Student: The target is the phosphocarrier protein HPr from Bacillota: MIQAIVEITNNEGLHARPASDFSKTSMKYKSEIKVYKNNEEKAYNPKSILSVMSMGAVKGDVLRIEASGEDEAAAIEGLKTILENCNK

The starting antibody Fv is: VH: QVQLVQSGAEVKKPGASVKVSCKASGYISLLDVFNWMRQAPGQGLEWMGWITPYGGTTKYADKFQGRVTFTLDTSISTAYMELSRLRSDDTAVYYCAREYILLGVIDYWGQGTLVTVSS VL: DVVMTQSPLSLPVTLGQPASISCRSSQSLLEPYLIDDLHWYLQKPGQSPQLLIYKVSNRFSGVPDRFSGSGSGTDFTLKISRVEAEDVGVYYCMQDLQDTYTFGQGTKLEIK

Computed backbone of the complex, before any changes:
Amino acid sequence: MIQAIVEITNNEGLHARPASDFSKTSMKYKSEIKVYKNNEEKAYNPKSILSVMSMGAVKGDVLRIEASGEDEAAAIEGLKTILENCNK
Amino acid sequence: QVQLVQSGAEVKKPGASVKVSCKASGYISLLDVFNWMRQAPGQGLEWMGWITPYGGTTKYADKFQGRVTFTLDTSISTAYMELSRLRSDDTAVYYCAREYILLGVIDYWGQGTLVTVSS
Amino acid sequence: DVVMTQSPLSLPVTLGQPASISCRSSQSLLEPYLIDDLHWYLQKPGQSPQLLIYKVSNRFSGVPDRFSGSGSGTDFTLKISRVEAEDVGVYYCMQDLQDTYTFGQGTKLEIK
């Protein structure tokens, strides 16, 4: 299991288009992936667009991404890339 | 500019296998996904599946599950598609294409590889 | 699997006139919060397919503004405001909602 932490700095937050990109990228990996917002106990499933949308991440939210599996390193890098592109 | 260059045309007998290569150049990220499609003569496009460059995760369309294998050599930026137990209705042009991580869509295609299966 | 159905399958058009191609999916492509995963490709005679429109209405780089896409849910349309000779070819819609992708049957556009 490895993790990454990304703050949402985009004014619109993780809105529908980047949320969709995040979820679709998550589906490319075999690893189990969990996302936590602001260290809350609720785990979001990024492989579910409904789950990502329900997270409702906005500017200033801190996301912790956990990935466990054969491709865990690739999963983290792919998902970080999506969120960093969103913050641009 | 992104370019995808595929291996040359092949003629095969029923029951054989074929392996098509696809070399990527230009702005290719290790996070981009390779897709394979085919097009039988006079027919439409058919998606065969995708492979991720890192980790080698694959998805195959149900129709090809068990007959197709995607592999990737990241050191030379080359994807491979191998189709086994060929039948005459596998005669088609086979395409590789890049799925761009930042757009989430297939944007650039190779030139295609004709595979002819005949006795 | 999601089935994509195009109409018409053959579209003869007079040069300079508008053209419209319909694509319908067997299930909604609308993600719960406003994103449709529907794309359009053109395959010119003797060429590989090329991306025209992605995510319903976004023109890909270098695509002329006479091409436009619209629609939502299950019904999508590609429009060409004034057909030029270079627009001849077969148009495909494609969905990539989840991890399996499907194309429509294709619409062959010809100048009559």

Tutor: All structures and effects on binding discussed here are inferred by computation rather than measured.

Student: Numbering each chain sequentially, what does HC p.Ile101Leu/LC p.Asp37Tyr do? Heavy-chain (HC) Ile101 rests on HPr Thr81, and light-chain (LC) Asp37 forms a salt bridge with HPr Lys24.

Tutor: The pair is predicted to be advantageous and becomes the running best. HC Leu101, in CDR-H3, lies against HPr Lys28, while LC Tyr37, in CDR-L1, hydrogen-bonds to HPr Ser20 and leans on Lys24. Covering the lysines' hydrocarbon stems may outweigh the lost salt bridge, though neither replacement can be credited alone.

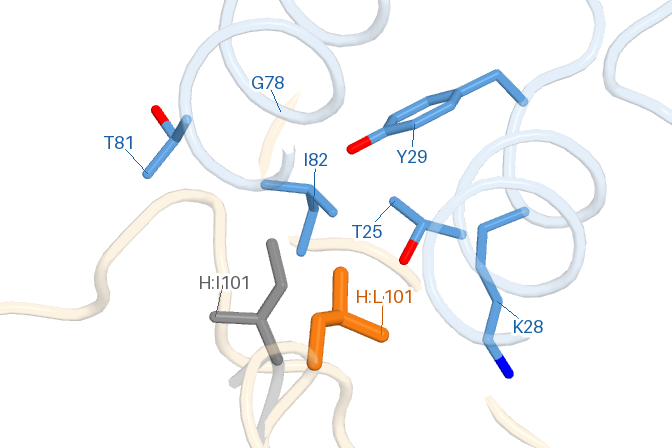
HC p.Ile101Leu near HPr Lys28 and Thr81, with the old side chain gray, the new one orange and target residues blue. Only one of the repeated predictions is pictured each time, with dashes for its possible hydrogen bonds; the discussion ignores those that don't recur across predictions.

Student: What about LC p.Tyr33Phe/p.Tyr54Leu? LC Tyr33 contacts HPr Ile49, and LC Tyr54, in the framework, grazes HPr Arg17.

Tutor: This design is predicted to be tolerated, with no clear change, so the running best stays. LC Phe33 nestles among HPr Ala16, Ala19, Ser20, Ile49, Val52 and Met53, while LC Leu54 has no lasting contact. The replacements may offset each other, or both may matter little.

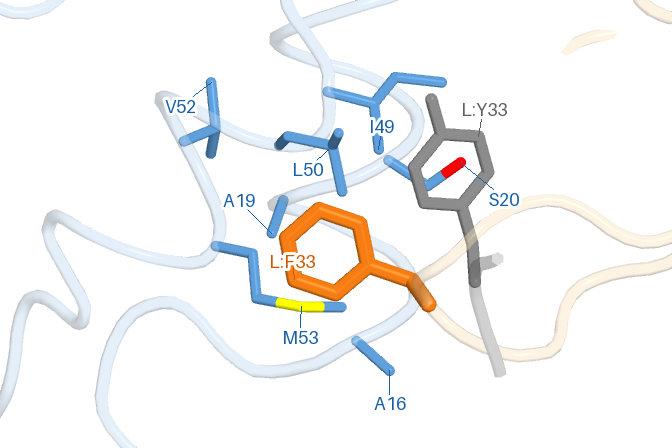
LC p.Tyr33Phe among HPr Ala16, Ala19, Ile49, Val52 and Met53.

Student: HC Thr57, in CDR-H2, touches HPr Lys30 and hydrogen-bonds to Asp71. How does HC p.Thr57Asn fare?

Tutor: It is predicted to be advantageous and is carried forward. HC Asn57 still touches HPr Lys30 but now hydrogen-bonds to the backbone of HPr Lys28. The amide probably reaches a better-placed partner than the shorter threonine does.

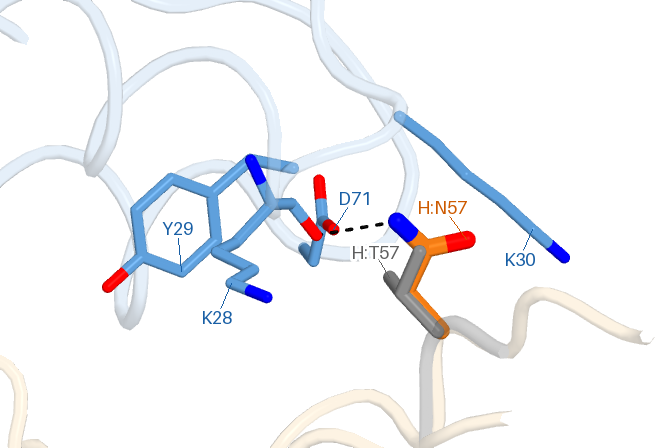
HC p.Thr57Asn beside HPr Lys28, Lys30 and Asp71.

Student: And HC p.Gly55Lys/p.Asn57Asp? HC Gly55 only brushes HPr Asp71, while HC Asn57 has the contacts just described.

Tutor: Together they are predicted to be severely damaging and are dropped. No reliable pose emerges, so new contacts cannot be described. Possibly the loop needs glycine's flexibility, or the aspartate is repelled by HPr Asp71.

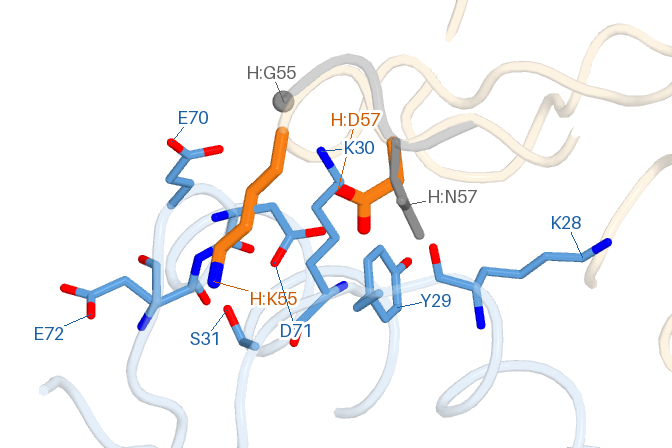
HC p.Gly55Lys/p.Asn57Asp laid onto the earlier design's pose, near HPr Lys30, Glu70 and Asp71.

Student: What happens with HC p.Leu31Ile/LC p.Leu97Ile? HC Leu31, in CDR-H1, sits against HPr Thr81, and LC Leu97, in CDR-L3, skims HPr Lys24.

Tutor: The effect is predicted to be neutral, and the running best keeps both leucines. HC Ile31 meets HPr Glu77 as well as Thr81, and LC Ile97 remains marginal. With contacts both gained and lost elsewhere, these similar side chains seem merely to redistribute the packing.

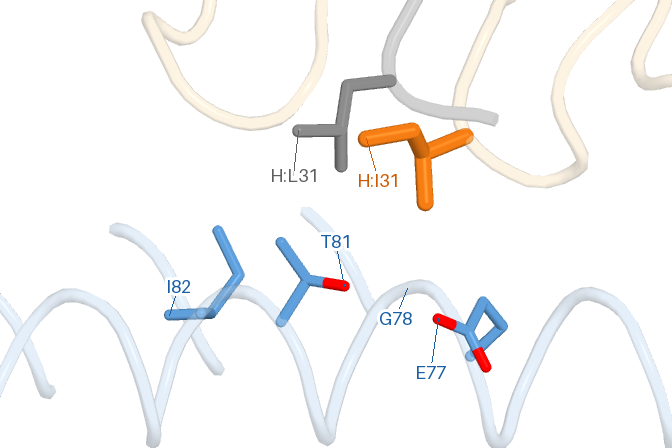
HC p.Leu31Ile next to HPr Glu77, Gly78, Thr81 and Ile82.

Student: HC Leu102 lies against HPr Ile82 and Asn85, and LC Pro32 against HPr Ile49 and Leu50. What comes of HC p.Leu102Gln/LC p.Pro32Val?

Tutor: That combination is predicted to be damaging and is set aside. HC Gln102 hydrogen-bonds to HPr Asn85 but leaves Ile82, and LC Val32 finds no stable partner. The new bond probably cannot repay the lost hydrophobic packing, although either replacement could be responsible.

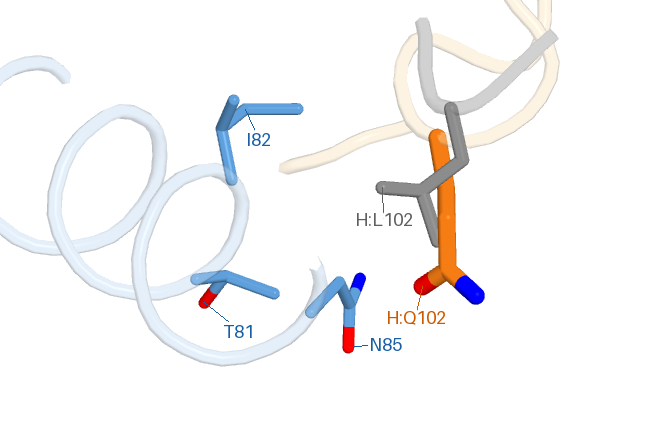
HC p.Leu102Gln with HPr Thr81, Ile82 and Asn85.

Student: How about LC p.Asp96Trp, where the CDR-L3 aspartate forms a salt bridge with HPr Lys24?

Tutor: The replacement is predicted to be damaging, so aspartate stays. LC Trp96 presses against HPr Lys24 and Lys28, the pose shifts, and HC Val33 and HC Leu101 lose their hold on that same Lys28. The ring removes a complementary charge and may crowd its neighbours.

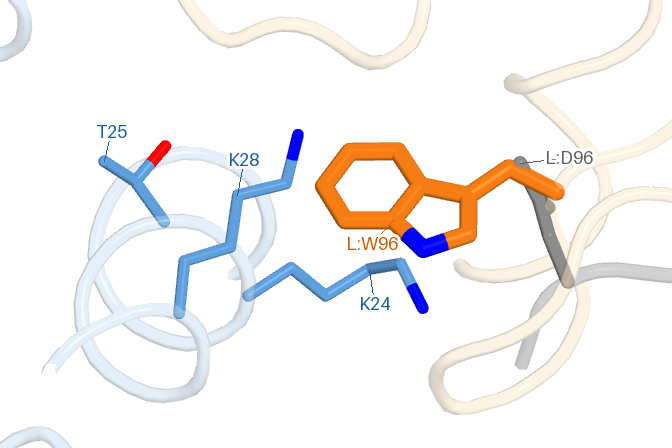
LC p.Asp96Trp beside HPr Lys24, Thr25 and Lys28.

Student: What of HC p.Asn57Asp/LC p.Pro32Ala? HC Asn57 engages HPr Lys30 and the Lys28 backbone, and LC Pro32 covers HPr Ile49 and Leu50.

Tutor: This design is predicted to be damaging and is not kept. HC Asp57 still touches HPr Lys30, but loses the backbone bond and sits against HPr Asp71. LC Ala32 hardly reaches the proline's partners. Repulsion between the aspartates and thinner packing may both contribute.

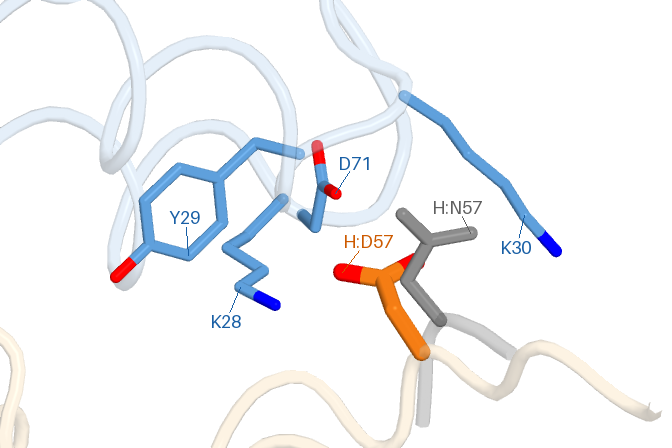
HC p.Asn57Asp near HPr Lys28, Lys30 and Asp71.

Student: HC Leu30, in CDR-H1, contacts HPr Ala74 and Glu77. What does HC p.Leu30Ala do?

Tutor: Alanine is predicted to be advantageous and joins the running best. It retains both contacts, and its backbone now hydrogen-bonds to HPr Tyr29. A smaller side chain plausibly lets the loop settle closer to the helix.

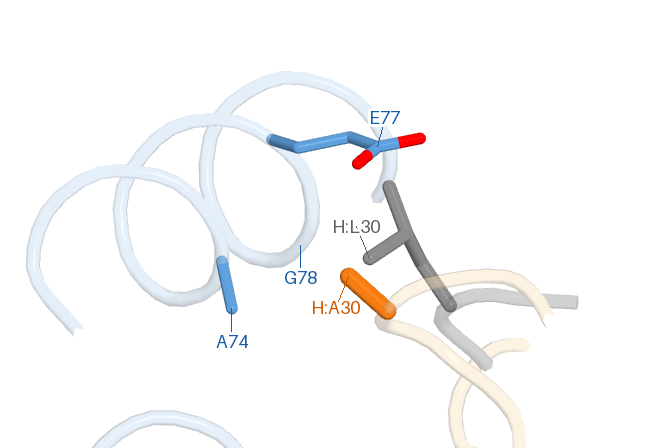
HC p.Leu30Ala facing HPr Ala74, Glu77 and Gly78.

Student: And HC p.Ala30Trp/p.Gly56Glu? HC Ala30 has those contacts, while HC Gly56 just grazes HPr Lys30.

Tutor: These are predicted to be strongly damaging, leaving the running best unchanged. HC Trp30 touches HPr Ala74 and Glu77 but lacks the bond to Tyr29, and HC Glu56 makes no persistent contact. The bulky ring may push its loop away, or losing glycine may strain CDR-H2.

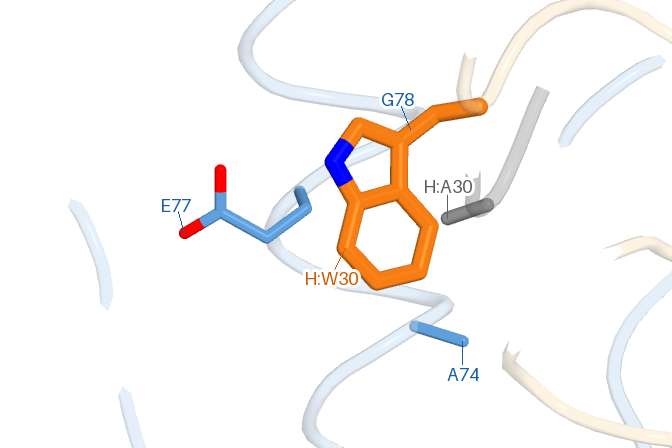
HC p.Ala30Trp alongside HPr Ala74, Glu77 and Gly78.

Student: How does LC p.Glu31Asp/p.Tyr33Phe compare? LC Glu31 has no regular partner, and LC Tyr33 now touches HPr Ser20, Lys24 and Ile49.

Tutor: The design is predicted to be advantageous, and both replacements go forward. LC Asp31 hydrogen-bonds to HPr Ser20 and touches Ile49. LC Phe33 lies among HPr Ala16, Ala19, Ser20, Ile49, Val52 and Met53, a mostly nonpolar patch that should suit a ring without a hydroxyl. The HC Leu103 backbone also gains a bond to HPr Arg17. Since phenylalanine brings no clear gain in its earlier pairing, it cannot take sole credit.

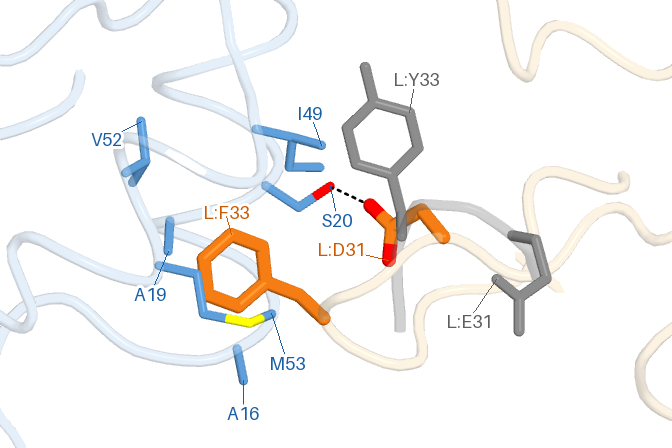
LC p.Glu31Asp/p.Tyr33Phe near HPr Ser20, Ile49 and Met53, with the old binder laid onto the new pose.

Student: With LC Phe33 in that patch and HC Tyr54 skimming HPr Asp71 and Ala74, what follows from HC p.Tyr54Asn/LC p.Phe33Val?

Tutor: The change is predicted to be highly damaging and is discarded. HC Asn54 stays peripheral, while LC Val33 misses HPr Ala19 and Val52. Valine is probably too short to fill the patch, though the HC replacement may share the blame.

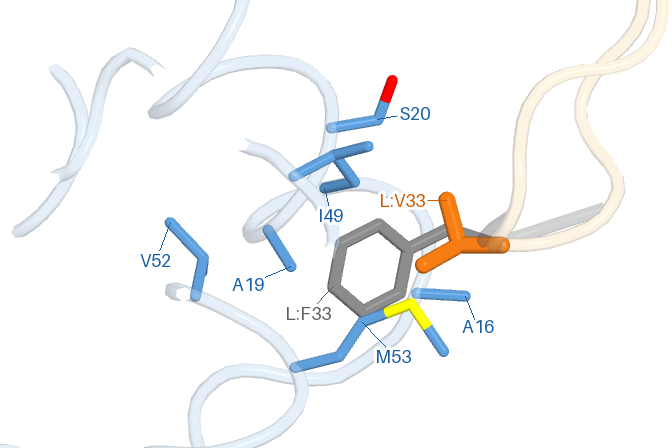
LC p.Phe33Val among HPr Ala19, Ile49, Val52 and Met53.

Student: What about HC p.Val33Leu/LC p.Phe33Leu? HC Val33 scarcely reaches HPr Lys28, and LC Phe33 occupies the patch as before.

Tutor: This pair is also predicted to be severely damaging, so neither is retained. HC Leu33 meets HPr Lys28, but HC Leu101 loses it. LC Leu33 keeps the ring's partners except HPr Val52, and the backbone bond to HPr Arg17 disappears. Competition around the lysine and a poorer fit in the patch are both plausible.

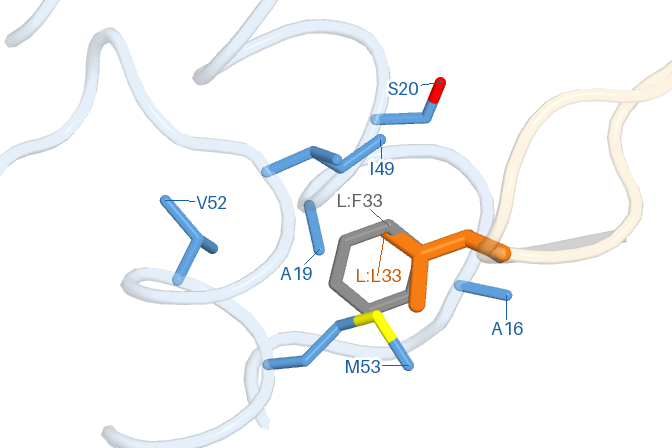
LC p.Phe33Leu with HPr Ala16, Ile49, Val52 and Met53.

Student: LC Ile35 rests on HPr Ala16 and Arg17, while LC Tyr37 bonds to HPr Ser20 and leans on Lys24. How does LC p.Ile35Asp/p.Tyr37Thr fare?

Tutor: It is predicted to be very damaging, and the running best stands. LC Asp35 has no lasting contact, and LC Thr37 only brushes HPr Lys24. These small polar side chains likely leave CDR-L1 poorly supported against the helix.

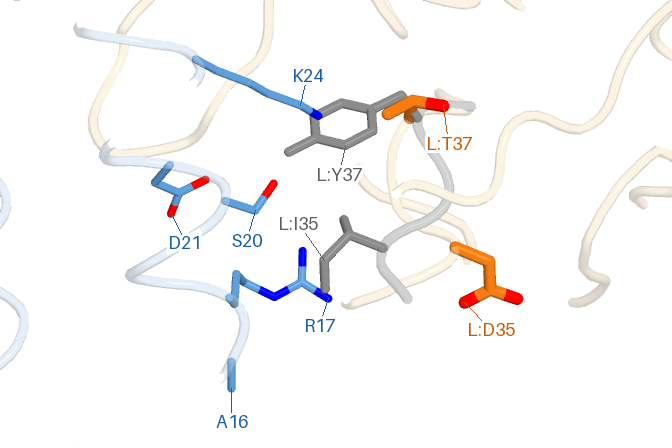
LC p.Ile35Asp/p.Tyr37Thr near HPr Ala16, Arg17, Ser20 and Lys24.

Student: And LC p.Ile35Gly alone, replacing that isoleucine against HPr Ala16 and Arg17?

Tutor: Glycine is predicted to be strongly damaging and is not adopted. It loses both contacts, LC Asp31 lets go of HPr Ser20 and Ile49, and HC Leu103 loses its bond to HPr Arg17. The isoleucine therefore seems to position its neighbours as well as supply packing.

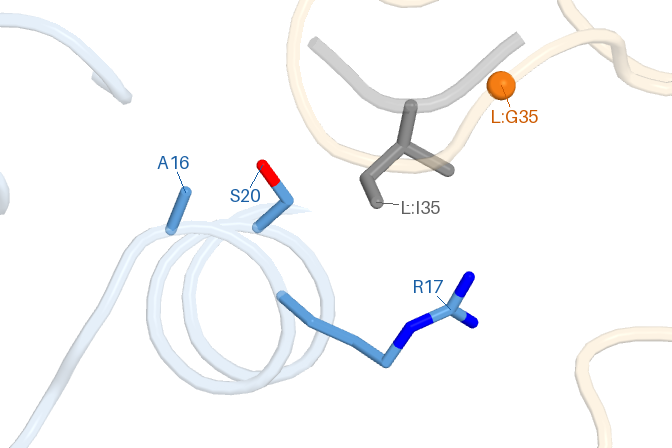
LC p.Ile35Gly beside HPr Ala16, Arg17 and Ser20.

Student: Which design ranks highest overall?

Tutor: The one carrying HC p.Leu30Ala/p.Thr57Asn/p.Ile101Leu and LC p.Glu31Asp/p.Tyr33Phe/p.Asp37Tyr. Together these are predicted to be highly advantageous over the start, with a confidently modelled interface. Its sequence is: VH: QVQLVQSGAEVKKPGASVKVSCKASGYISALDVFNWMRQAPGQGLEWMGWITPYGGNTKYADKFQGRVTFTLDTSISTAYMELSRLRSDDTAVYYCAREYLLLGVIDYWGQGTLVTVSS VL: DVVMTQSPLSLPVTLGQPASISCRSSQSLLDPFLIDYLHWYLQKPGQSPQLLIYKVSNRFSGVPDRFSGSGSGTDFTLKISRVEAEDVGVYYCMQDLQDTYTFGQGTKLEIK

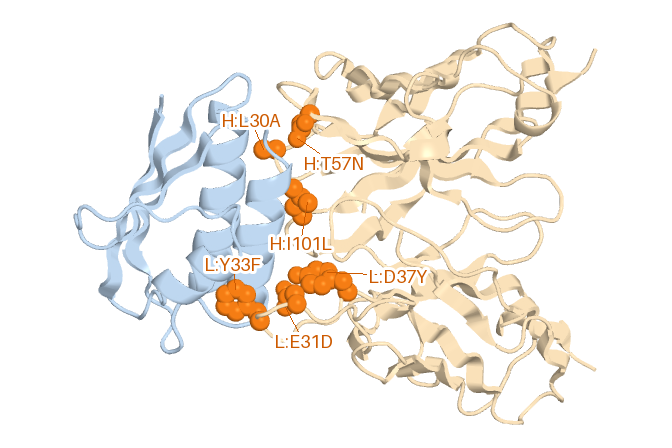
The whole final complex, with HPr pale blue, the antibody pale orange and side chains that differ from the start as orange spheres.

Student: What does HPr want from a binder?

Tutor: The predictions favor hydrophobic packing from CDR-L1: LC Phe33 in the patch around HPr Ile49 and Val52, LC Pro32 beside it, and LC Ile35 against HPr Ala16 and Arg17. LC Asp31 and LC Tyr37 supply hydrogen bonds to HPr Ser20.

HPr Lys24 and Lys28 appear to suit nearby acids, LC Asp96 and HC Glu99, with packing from LC Tyr37, HC Trp50 and HC Leu101. The predictions also favor a small residue at HC 30, a neutral amide at HC 57, and HC Leu102 against HPr Ile82.

They argue against stripping the side chain from LC 35 or putting tryptophan at LC 96. Less certainly, because those replacements come in pairs, they disfavor bulk at HC 30, an acid at HC 57, smaller aliphatic residues at LC 33, and losing LC Pro32 or the glycines at HC 55 and 56.